# Editing a nanobody against an archaeal PRC-barrel protein

Our target is a PRC-barrel domain-containing protein from Archaea.

Target sequence: MVLLSDMYGKQIISNEGKRIGTVEDLIIDFEEGKIASMLTVKIDSLIRSDHTAQLLKKNSVSYDRVKNVSETVIVGASEAKR

Starting nanobody, numbered sequentially along the chain: QVQLQESGGGLVQAGGSLRLSCTTSGFTSGIVTLSWFRQAPGEEREFVGAISRSSGSTDYADSVKGRFTISRDNAKNTFYLQMNSLKTEDTAVYYCAALQLLSQAVLRFRLYWGQGTQVTVSS

Here is the predicted structure of the unmutated complex.
């Protein structure tokens, strides 16, 4: 089990070896008690905009994509869009 | 989804105080932040401040730091903007907003807005 505080600063790498970004912030699902997504920027830099929803989509990686967490976070392909 | 209603606006003399309320209702799961914005006639909507659901930490626009405070009453599904030392340049329609994550799988975020409440600060 990885502590939430240990997630910060980890690099996010795809299965193909591409660097996606660094974990700068987390969005928590309080109802399920889990990480919902990782942000590649601090949320404070985004909440001042009335376009925050679009900015978050661009700067988030869904936790559903995570395959492994060690010194790095390995992620798979994005979920199919609707 | 989440629904927002502001109240508490009105006319106040410069140097005075006013407390705005924003009541959340409907589907409130997935709220990430609660925030206040304001818009004066002929101007773009401007960020005032926000509170994080997870940490309770707050962030404020420089123009209101030290004068405005955001707080939350979880029991009443309400958050507040306490406005002190009001200036005529604080005159605006104040909107509350909620940033909500609706779908983790496709990263569907939404920013929901209240209808606004008028604050007028007279000299």
């Amino acid at each position: 089990m990885v502590l939430l505080s240990d997630m910060y600063g980890k690099q996010i790498i795809s299965n193909e070896g591409k660097r996606i970004g660094t974990v700068e912030d987390l969005i928590i699902d309080f109802e399920e008690g889990k990480i919902a997504s990782m942000l590649t920027v601090k949320i404070d830099s985004l909440i001042r905009s009335d376009h925050t929803a679009q900015l978050l989509k661009k700067n988030s990686v869904s936790y559903d994509r995570v395959k492994n967490v060690s010194e790095t976070v390995i992620v798979g392909a994005s979920e199919a869009k609707r | 989804q989440v629904q927002l209603q502001e109240s508490g606006g009105g006319l106040v003399q410069a140097g005075g105080s006013l407390r705005l309320s924003c009541t959340t209702s409907g589907f409130t799961s997935g709220i990430v932040t609660l925030s206040w914005f304001r818009q004066a006639p002929g101007e773009e909507r401007e960020f005032v401040g926000a509170i994080s659901r997870s940490s309770g930490s707050t962030d404020y626009a420089d123009s209101v730091k030290g004068r405005f405070t955001i707080s939350r009453d979880n029991a009443k599904n309400t958050f507040y903007l306490q406005m002190n030392s009001l200036k005529t340049e604080d005159t605006a329609v104040y909107y509350c907003a909620a940033l909500q994550l609706l779908s983790q799988a496709v990263l569907r975020f939404r920013l929901y807005w209240g209808q606004g409440t008028q604050v007028t600060v007279s000299s």

Every structure and binding effect here comes from computational prediction rather than measurement.

## The CDR3 loop and its neighbors

We begin with three binder edits: S to Y at position 54 in CDR2, and A to H at 105 and V to E at 106 in CDR3. S54 rests against target F30, A105 lies against target E79, and V106 makes a backbone hydrogen bond to target K57. The predicted effect on binding is neutral, so the starting design remains our parent sequence, the one we edit next. Y54 shifts to target L4 and I28, H105 only grazes the surface, and E106 keeps the hydrogen bond, plausibly because a backbone bond needs no particular side chain.

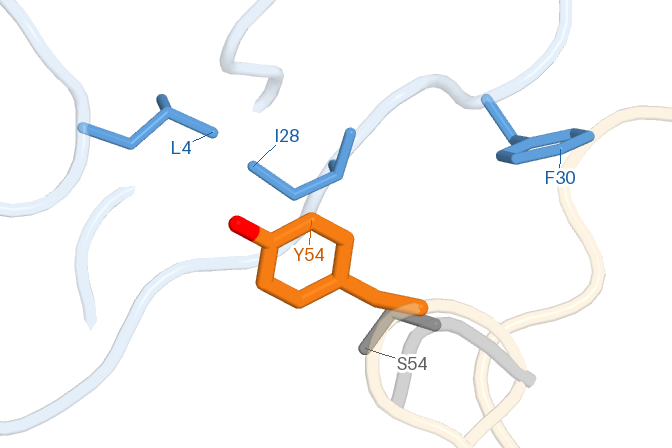
S to Y at position 54 beside target L4, I28 and F30, with the old side chain gray, the new one orange and target residues blue. Here and below, any dashes link polar atoms that lie close in one sampled model; a bond that most other predictions lack is treated as absent in the text.

Next come G to S at position 30 in CDR1 and L to I at 107 in CDR3. G30 brushes target E31, while L107 lies along the target strand of S60, V61 and S62. The short version: we expect worse binding, and keep the parent. The variant cannot be placed reliably on the target. Isoleucine branches closer to the backbone than leucine and may fit that strand poorly, but either edit could be responsible.

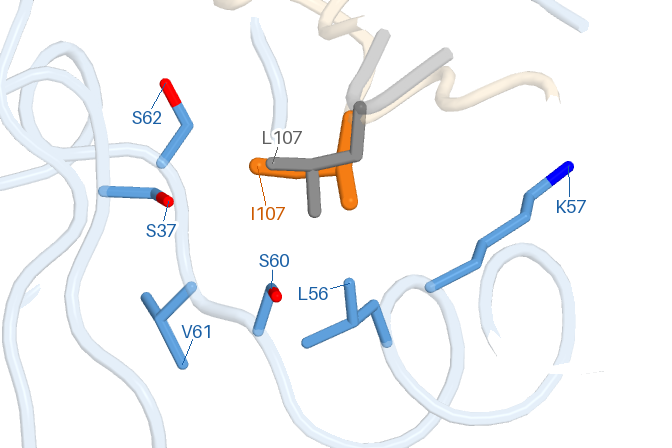
L to I at position 107, with target S37, L56, K57 and S60 to S62.

Now take L to I at position 101 and V to W at 106, both in CDR3. L101 lightly touches target I27 and A36, and V106 has its backbone bond to target K57. This pair is predicted to weaken affinity, so we leave it behind. Again no dependable pose emerges. Tryptophan's bulk may disturb the loop, though we have no contacts to support that.

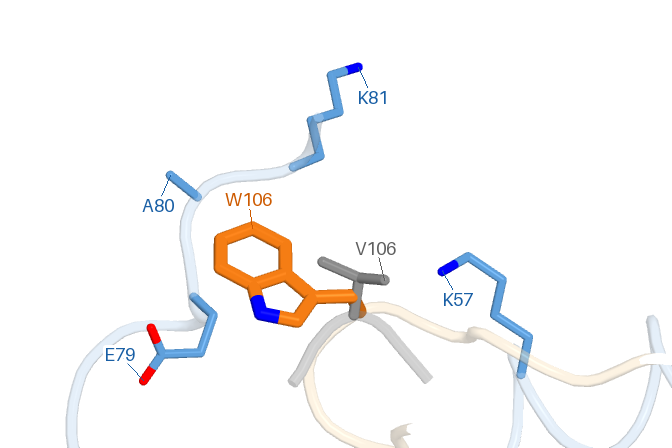
V to W at position 106, overlaid on the parent's pose near target K57 and E79 to K81.

The next variant edits every CDR: G to N at position 30, S to N at 52, and Q to S at 104. G30 skims target E31, and S52 has no regular partner. Q104 sits against target A36 and D64, hydrogen bonding to both and to target S62. This variant is modelled to bind more tightly and becomes the parent sequence.

N30 and S104 both hydrogen bond to target D29, N30 also bonds to the backbone of target F30, and N52 just reaches target I43. Binder L99, L101 and L107 gain contacts with target A53, D29 and S37, respectively. Small hydrogen bond donors probably suit the target's D29 carboxylate, but the edits share the credit.

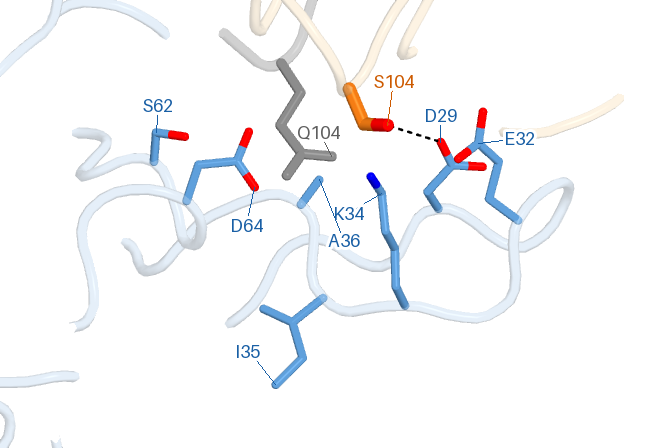
Q to S at position 104, with target residues including D29, A36, S62 and D64.

From there we try S to A at position 35 in CDR1, with V to W at 106. S35 grazes target I47, and V106 now has no lasting contact. The computed effect on binding is strongly detrimental, and the parent stays. There is no trustworthy pose to explain why. W106 has now appeared in two setbacks, which makes it a suspect, although neither tests it alone.

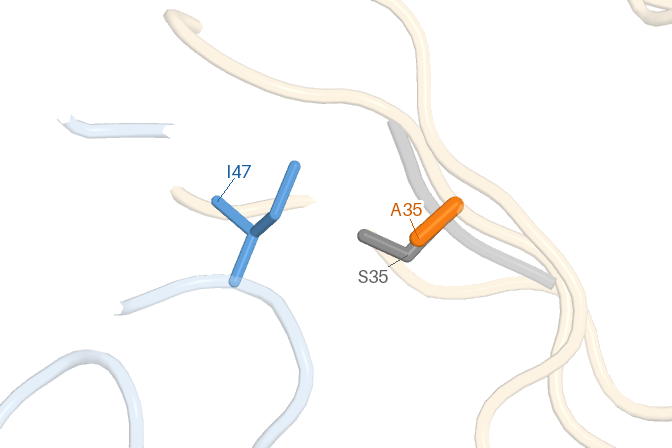
S to A at position 35, overlaid on the parent's pose beside target I47.

## CDR2 and the target helix at D44

Consider S to N at position 57 in CDR2 and R to S at 110 in CDR3. Both old residues make only glancing contact, S57 with target D44 and R110 with target A53. In short, the prediction is better binding, and we carry both edits forward. N57 hydrogen bonds to target D44, S110 remains peripheral, and binder S54 loses touch with target F30. Asparagine's extra reach may help, but so may removing the long, charged arginine.

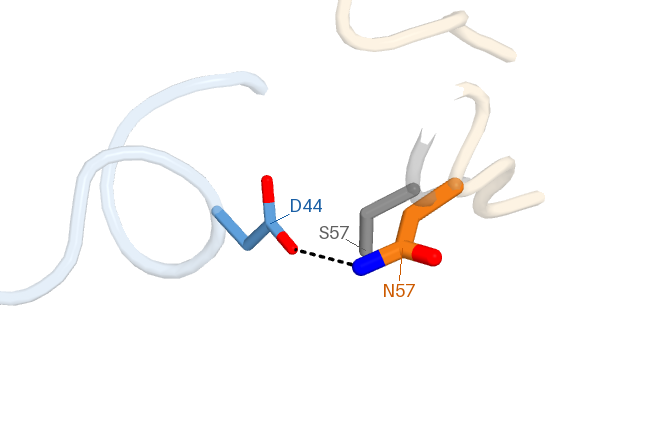
S to N at position 57, beside target D44.

What about T to R at position 33 in CDR1, together with N to R at 52? In the parent, T33 leans on target I47 and N52 now hydrogen bonds to target D44. These edits sharply weaken predicted affinity, and neither is kept.

Yet R33 forms a salt bridge with target D44 and still touches I47, while R52 forms one with target D25 and also contacts L26 and I43. Look farther away, though: binder framework residue F37 loses target S49 and D50, and binder R45 loses its salt bridge to D50. The long arginines may gain their partners by shifting the rest of the nanobody.

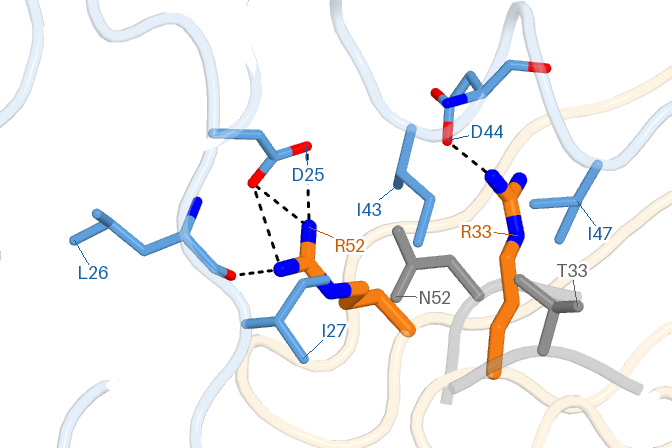
N to R at position 52 and T to R at 33, with target residues including D25, L26, I43, D44 and I47.

## The interface from target D29 to L56

Here we combine N to K at position 30, L to N at 99 in CDR3, and S back to Q at 104. N30 and S104 hydrogen bond to target D29, and L99 nestles against T52, A53 and L56 on a target helix. We expect this variant to bind far less tightly than the parent sequence, so we drop it. Its placement is uncertain. A polar amide probably suits that largely nonpolar helix face poorly, though the edits around target D29 could also contribute.

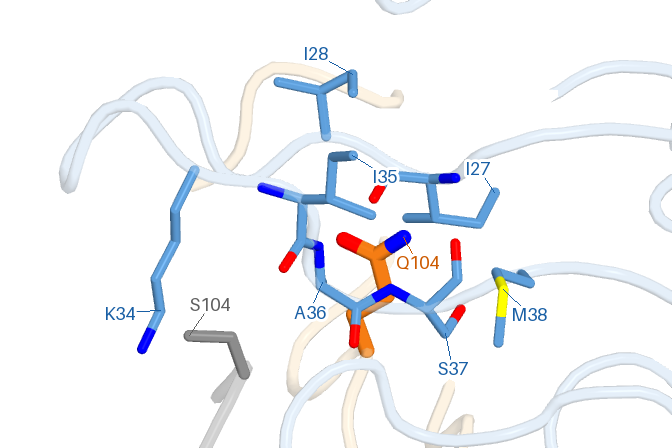
S to Q at position 104, overlaid on the parent's pose with target I27, I28 and K34 to M38.

Next are F to Y at position 27 in CDR1 and L to D at 99. F27 lies against target E31, and L99 covers the same helix face. The modelled effect on binding is severely detrimental, and the parent stands. No reliable pose results. Burying a carboxylate where leucine sits would be costly, which is a plausible reason, but we cannot rule out the tyrosine.

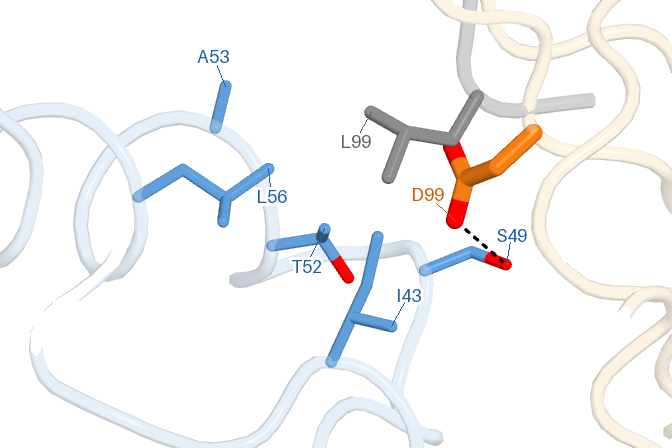
L to D at position 99, with target I43, S49, T52, A53 and L56.

Now we have two aromatic edits, N to F at position 52 and L to F at 111 in CDR3. N52 hydrogen bonds to target D44, and L111 rests on target D50. The short version: much worse predicted binding, so neither stays.

F52 presses against target I43, D44 and I47 without the hydrogen bond, and F111 moves to target T52. Contacts shuffle elsewhere: binder T33 loses target I47 as binder F47 gains it, and binder D59 comes close to the like charge of target D44. Covering that aspartate with a ring while bringing another acid near may be part of the cost.

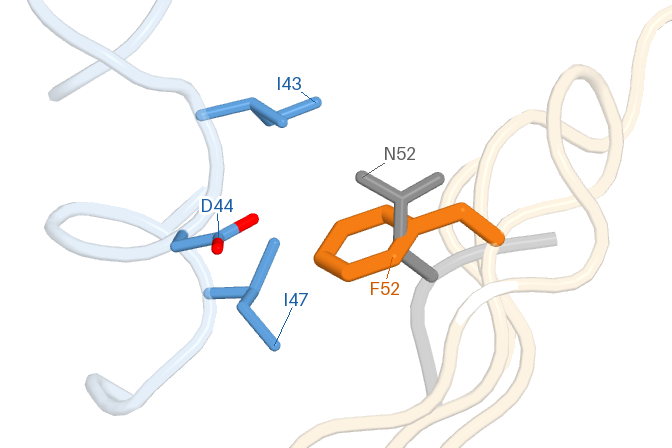
N to F at position 52, with target I43, D44 and I47.

Take S to R at position 104 and S back to R at 110. S104 hydrogen bonds to target D29 and touches A36, while S110 skims target A53. The pair greatly weakens computed affinity, and we keep both serines. R104 makes salt bridges with target D29, E32 and D64, but also approaches the positive target K34. R110 still hardly engages. Repulsion and the cost of stripping water from charged groups may outweigh the bridges, though we cannot separate the two edits.

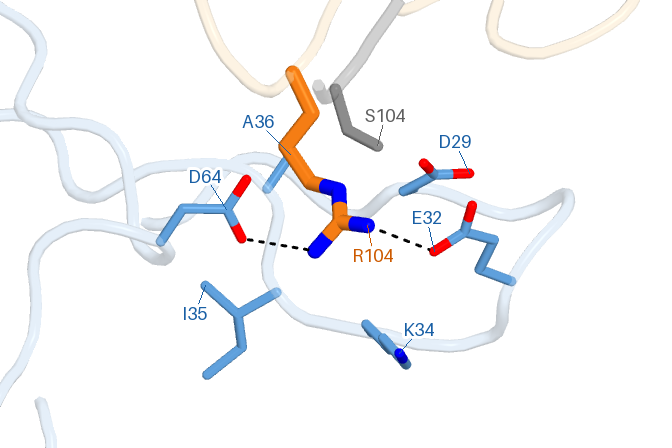
S to R at position 104, with target residues including D29, E32, K34 and D64.

Then come L to M at position 99 and L to R at 111. The leucines cover the target's T52, A53 and L56 patch and its D50, respectively. This variant is predicted to bind much less tightly than the parent, and is set aside.

M99 keeps the same partners. R111 forms a salt bridge with target D50 and hydrogen bonds to target S49 and T52. Meanwhile, binder F37 loses target S49 and D50, and binder W113 also loses D50. The arginine appears to take over this target loop at the expense of the framework's aromatic rings.

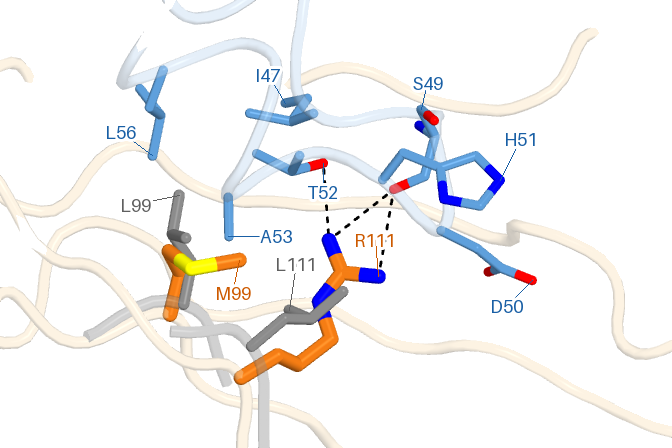
L to M at position 99 and L to R at 111, with target I47, S49 to A53, and L56.

## CDR1 and the surrounding loops

We turn to V to L at position 32 in CDR1 and S to N at 54. V32 touches target I43, and S54 currently lacks a steady partner. The predicted effect on binding is favorable, so this becomes the parent sequence. L32 spans target I27 and I43, N54 rests against target F30, and binder F109 gains contact with target K57. Each slightly longer side chain seems to close a gap, although we cannot say which matters more.

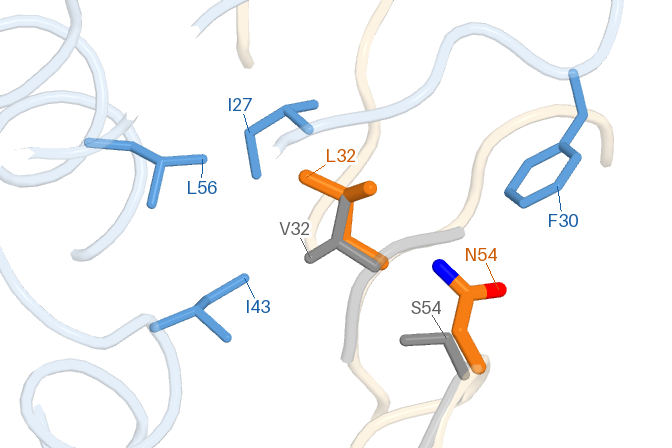
V to L at position 32 and S to N at 54, with target I27, F30, I43 and L56.

Now try N to T at position 57 and A to S at 105. N57 hydrogen bonds to target D44, and A105 brushes target D64. In brief, we expect no real change in binding, and the parent stays. T57 only grazes target D44, and S105 remains marginal. The N57 bond therefore looks dispensable, perhaps because binder N52 can serve the same aspartate.

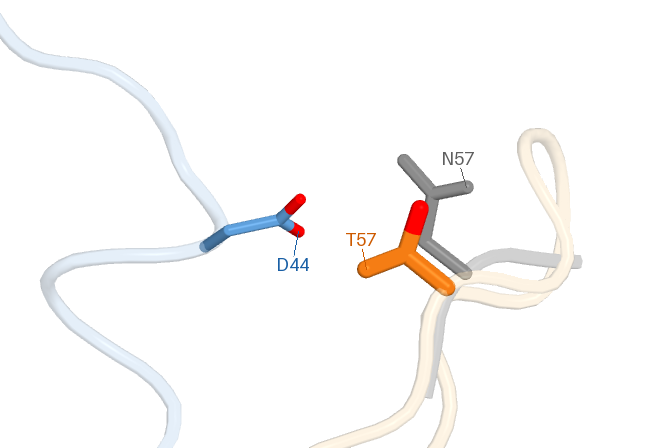
N to T at position 57, beside target D44.

Another variant pairs S to R at position 35 with L to I at 101. S35 scarcely reaches target I47, and L101 sits against target D29. These edits substantially weaken modelled affinity and are not retained.

R35 hydrogen bonds to target T52 and the backbone of I47 and S49, and I101 switches to target I27. CDR3 also gains contacts with target S60 and S62, but binder N30 loses target D29 and F30. Fitting arginine into a serine's space may strain the interface, though the contacts alone do not explain so large a loss.

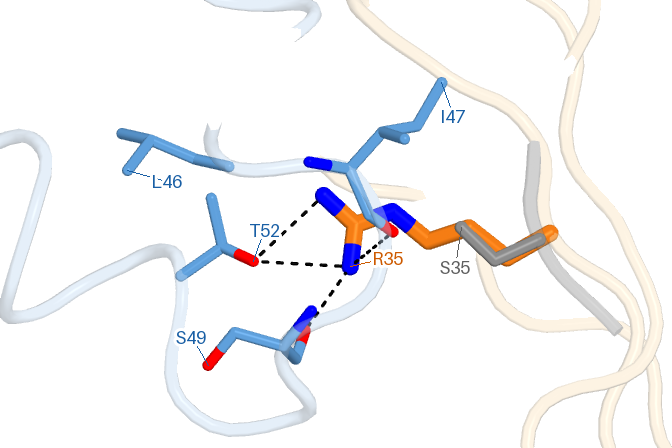
S to R at position 35, with target L46, I47, S49 and T52.

Consider N to T at position 30 and S to G at 110. N30 hydrogen bonds to target D29 and the F30 backbone, while S110 brushes target A53. This variant is expected to bind about as tightly as the parent sequence, which we keep. T30 gives up those bonds and lies against target E31, which binder F27 leaves. G110 stays peripheral, and binder L101 gains target I27. The new packing may compensate, so the N30 bonds do not appear essential.

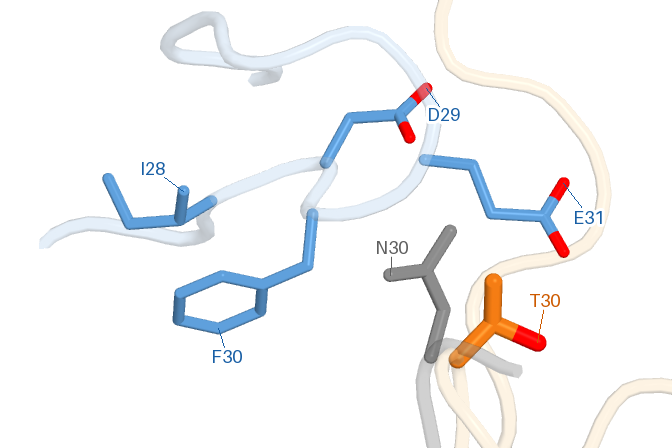
N to T at position 30, with target I28, D29, F30 and E31.

## The whole interface

The best design overall is the parent sequence that gained L32 and N54. It also carries the earlier N30, N52, N57, S104 and S110, and is predicted to bind far better than the start, with a confidently modelled interface.

Final sequence: QVQLQESGGGLVQAGGSLRLSCTTSGFTSNILTLSWFRQAPGEEREFVGAINRNSGNTDYADSVKGRFTISRDNAKNTFYLQMNSLKTEDTAVYYCAALQLLSSAVLRFSLYWGQGTQVTVSS

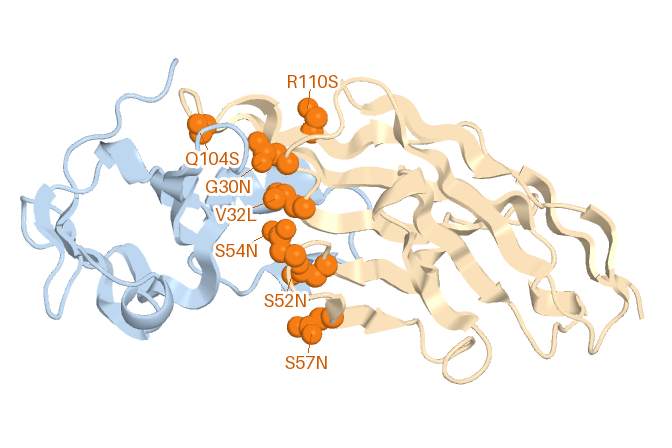
The final complex, with the target pale blue, the binder pale orange and side chains that differ from the start as orange spheres.

So what does this target want? The predictions favor a hydrophobic center. Binder L99 and F109 cover the target helix around A53 and L56, binder L32 spans target I27 and I43, and binder L107 lies against target A36, S37 and S62. Alongside, binder F37, L111 and W113 meet the target loop at D50, and binder F47, D59 and Y60 hold target R48. Several of these positions are never edited, so their role rests on the modelled contacts alone.

Around the target's acids, the predictions favor compact, neutral, polar side chains: binder N30 and S104 at target D29, binder S29 at target E31, and binder N52 and N57 at target D44. Threonine appears acceptable at binder positions 30 and 57.

Because the edits come in groups, the warnings are inferences. The predictions disfavor variants with polar residues at binder position 99, tryptophan at 106, bulky replacements at 52 and 111, or arginine at 33, 35 or 104. Against this target they favor modest changes in size that preserve the existing packing, even where a longer side chain could add a salt bridge.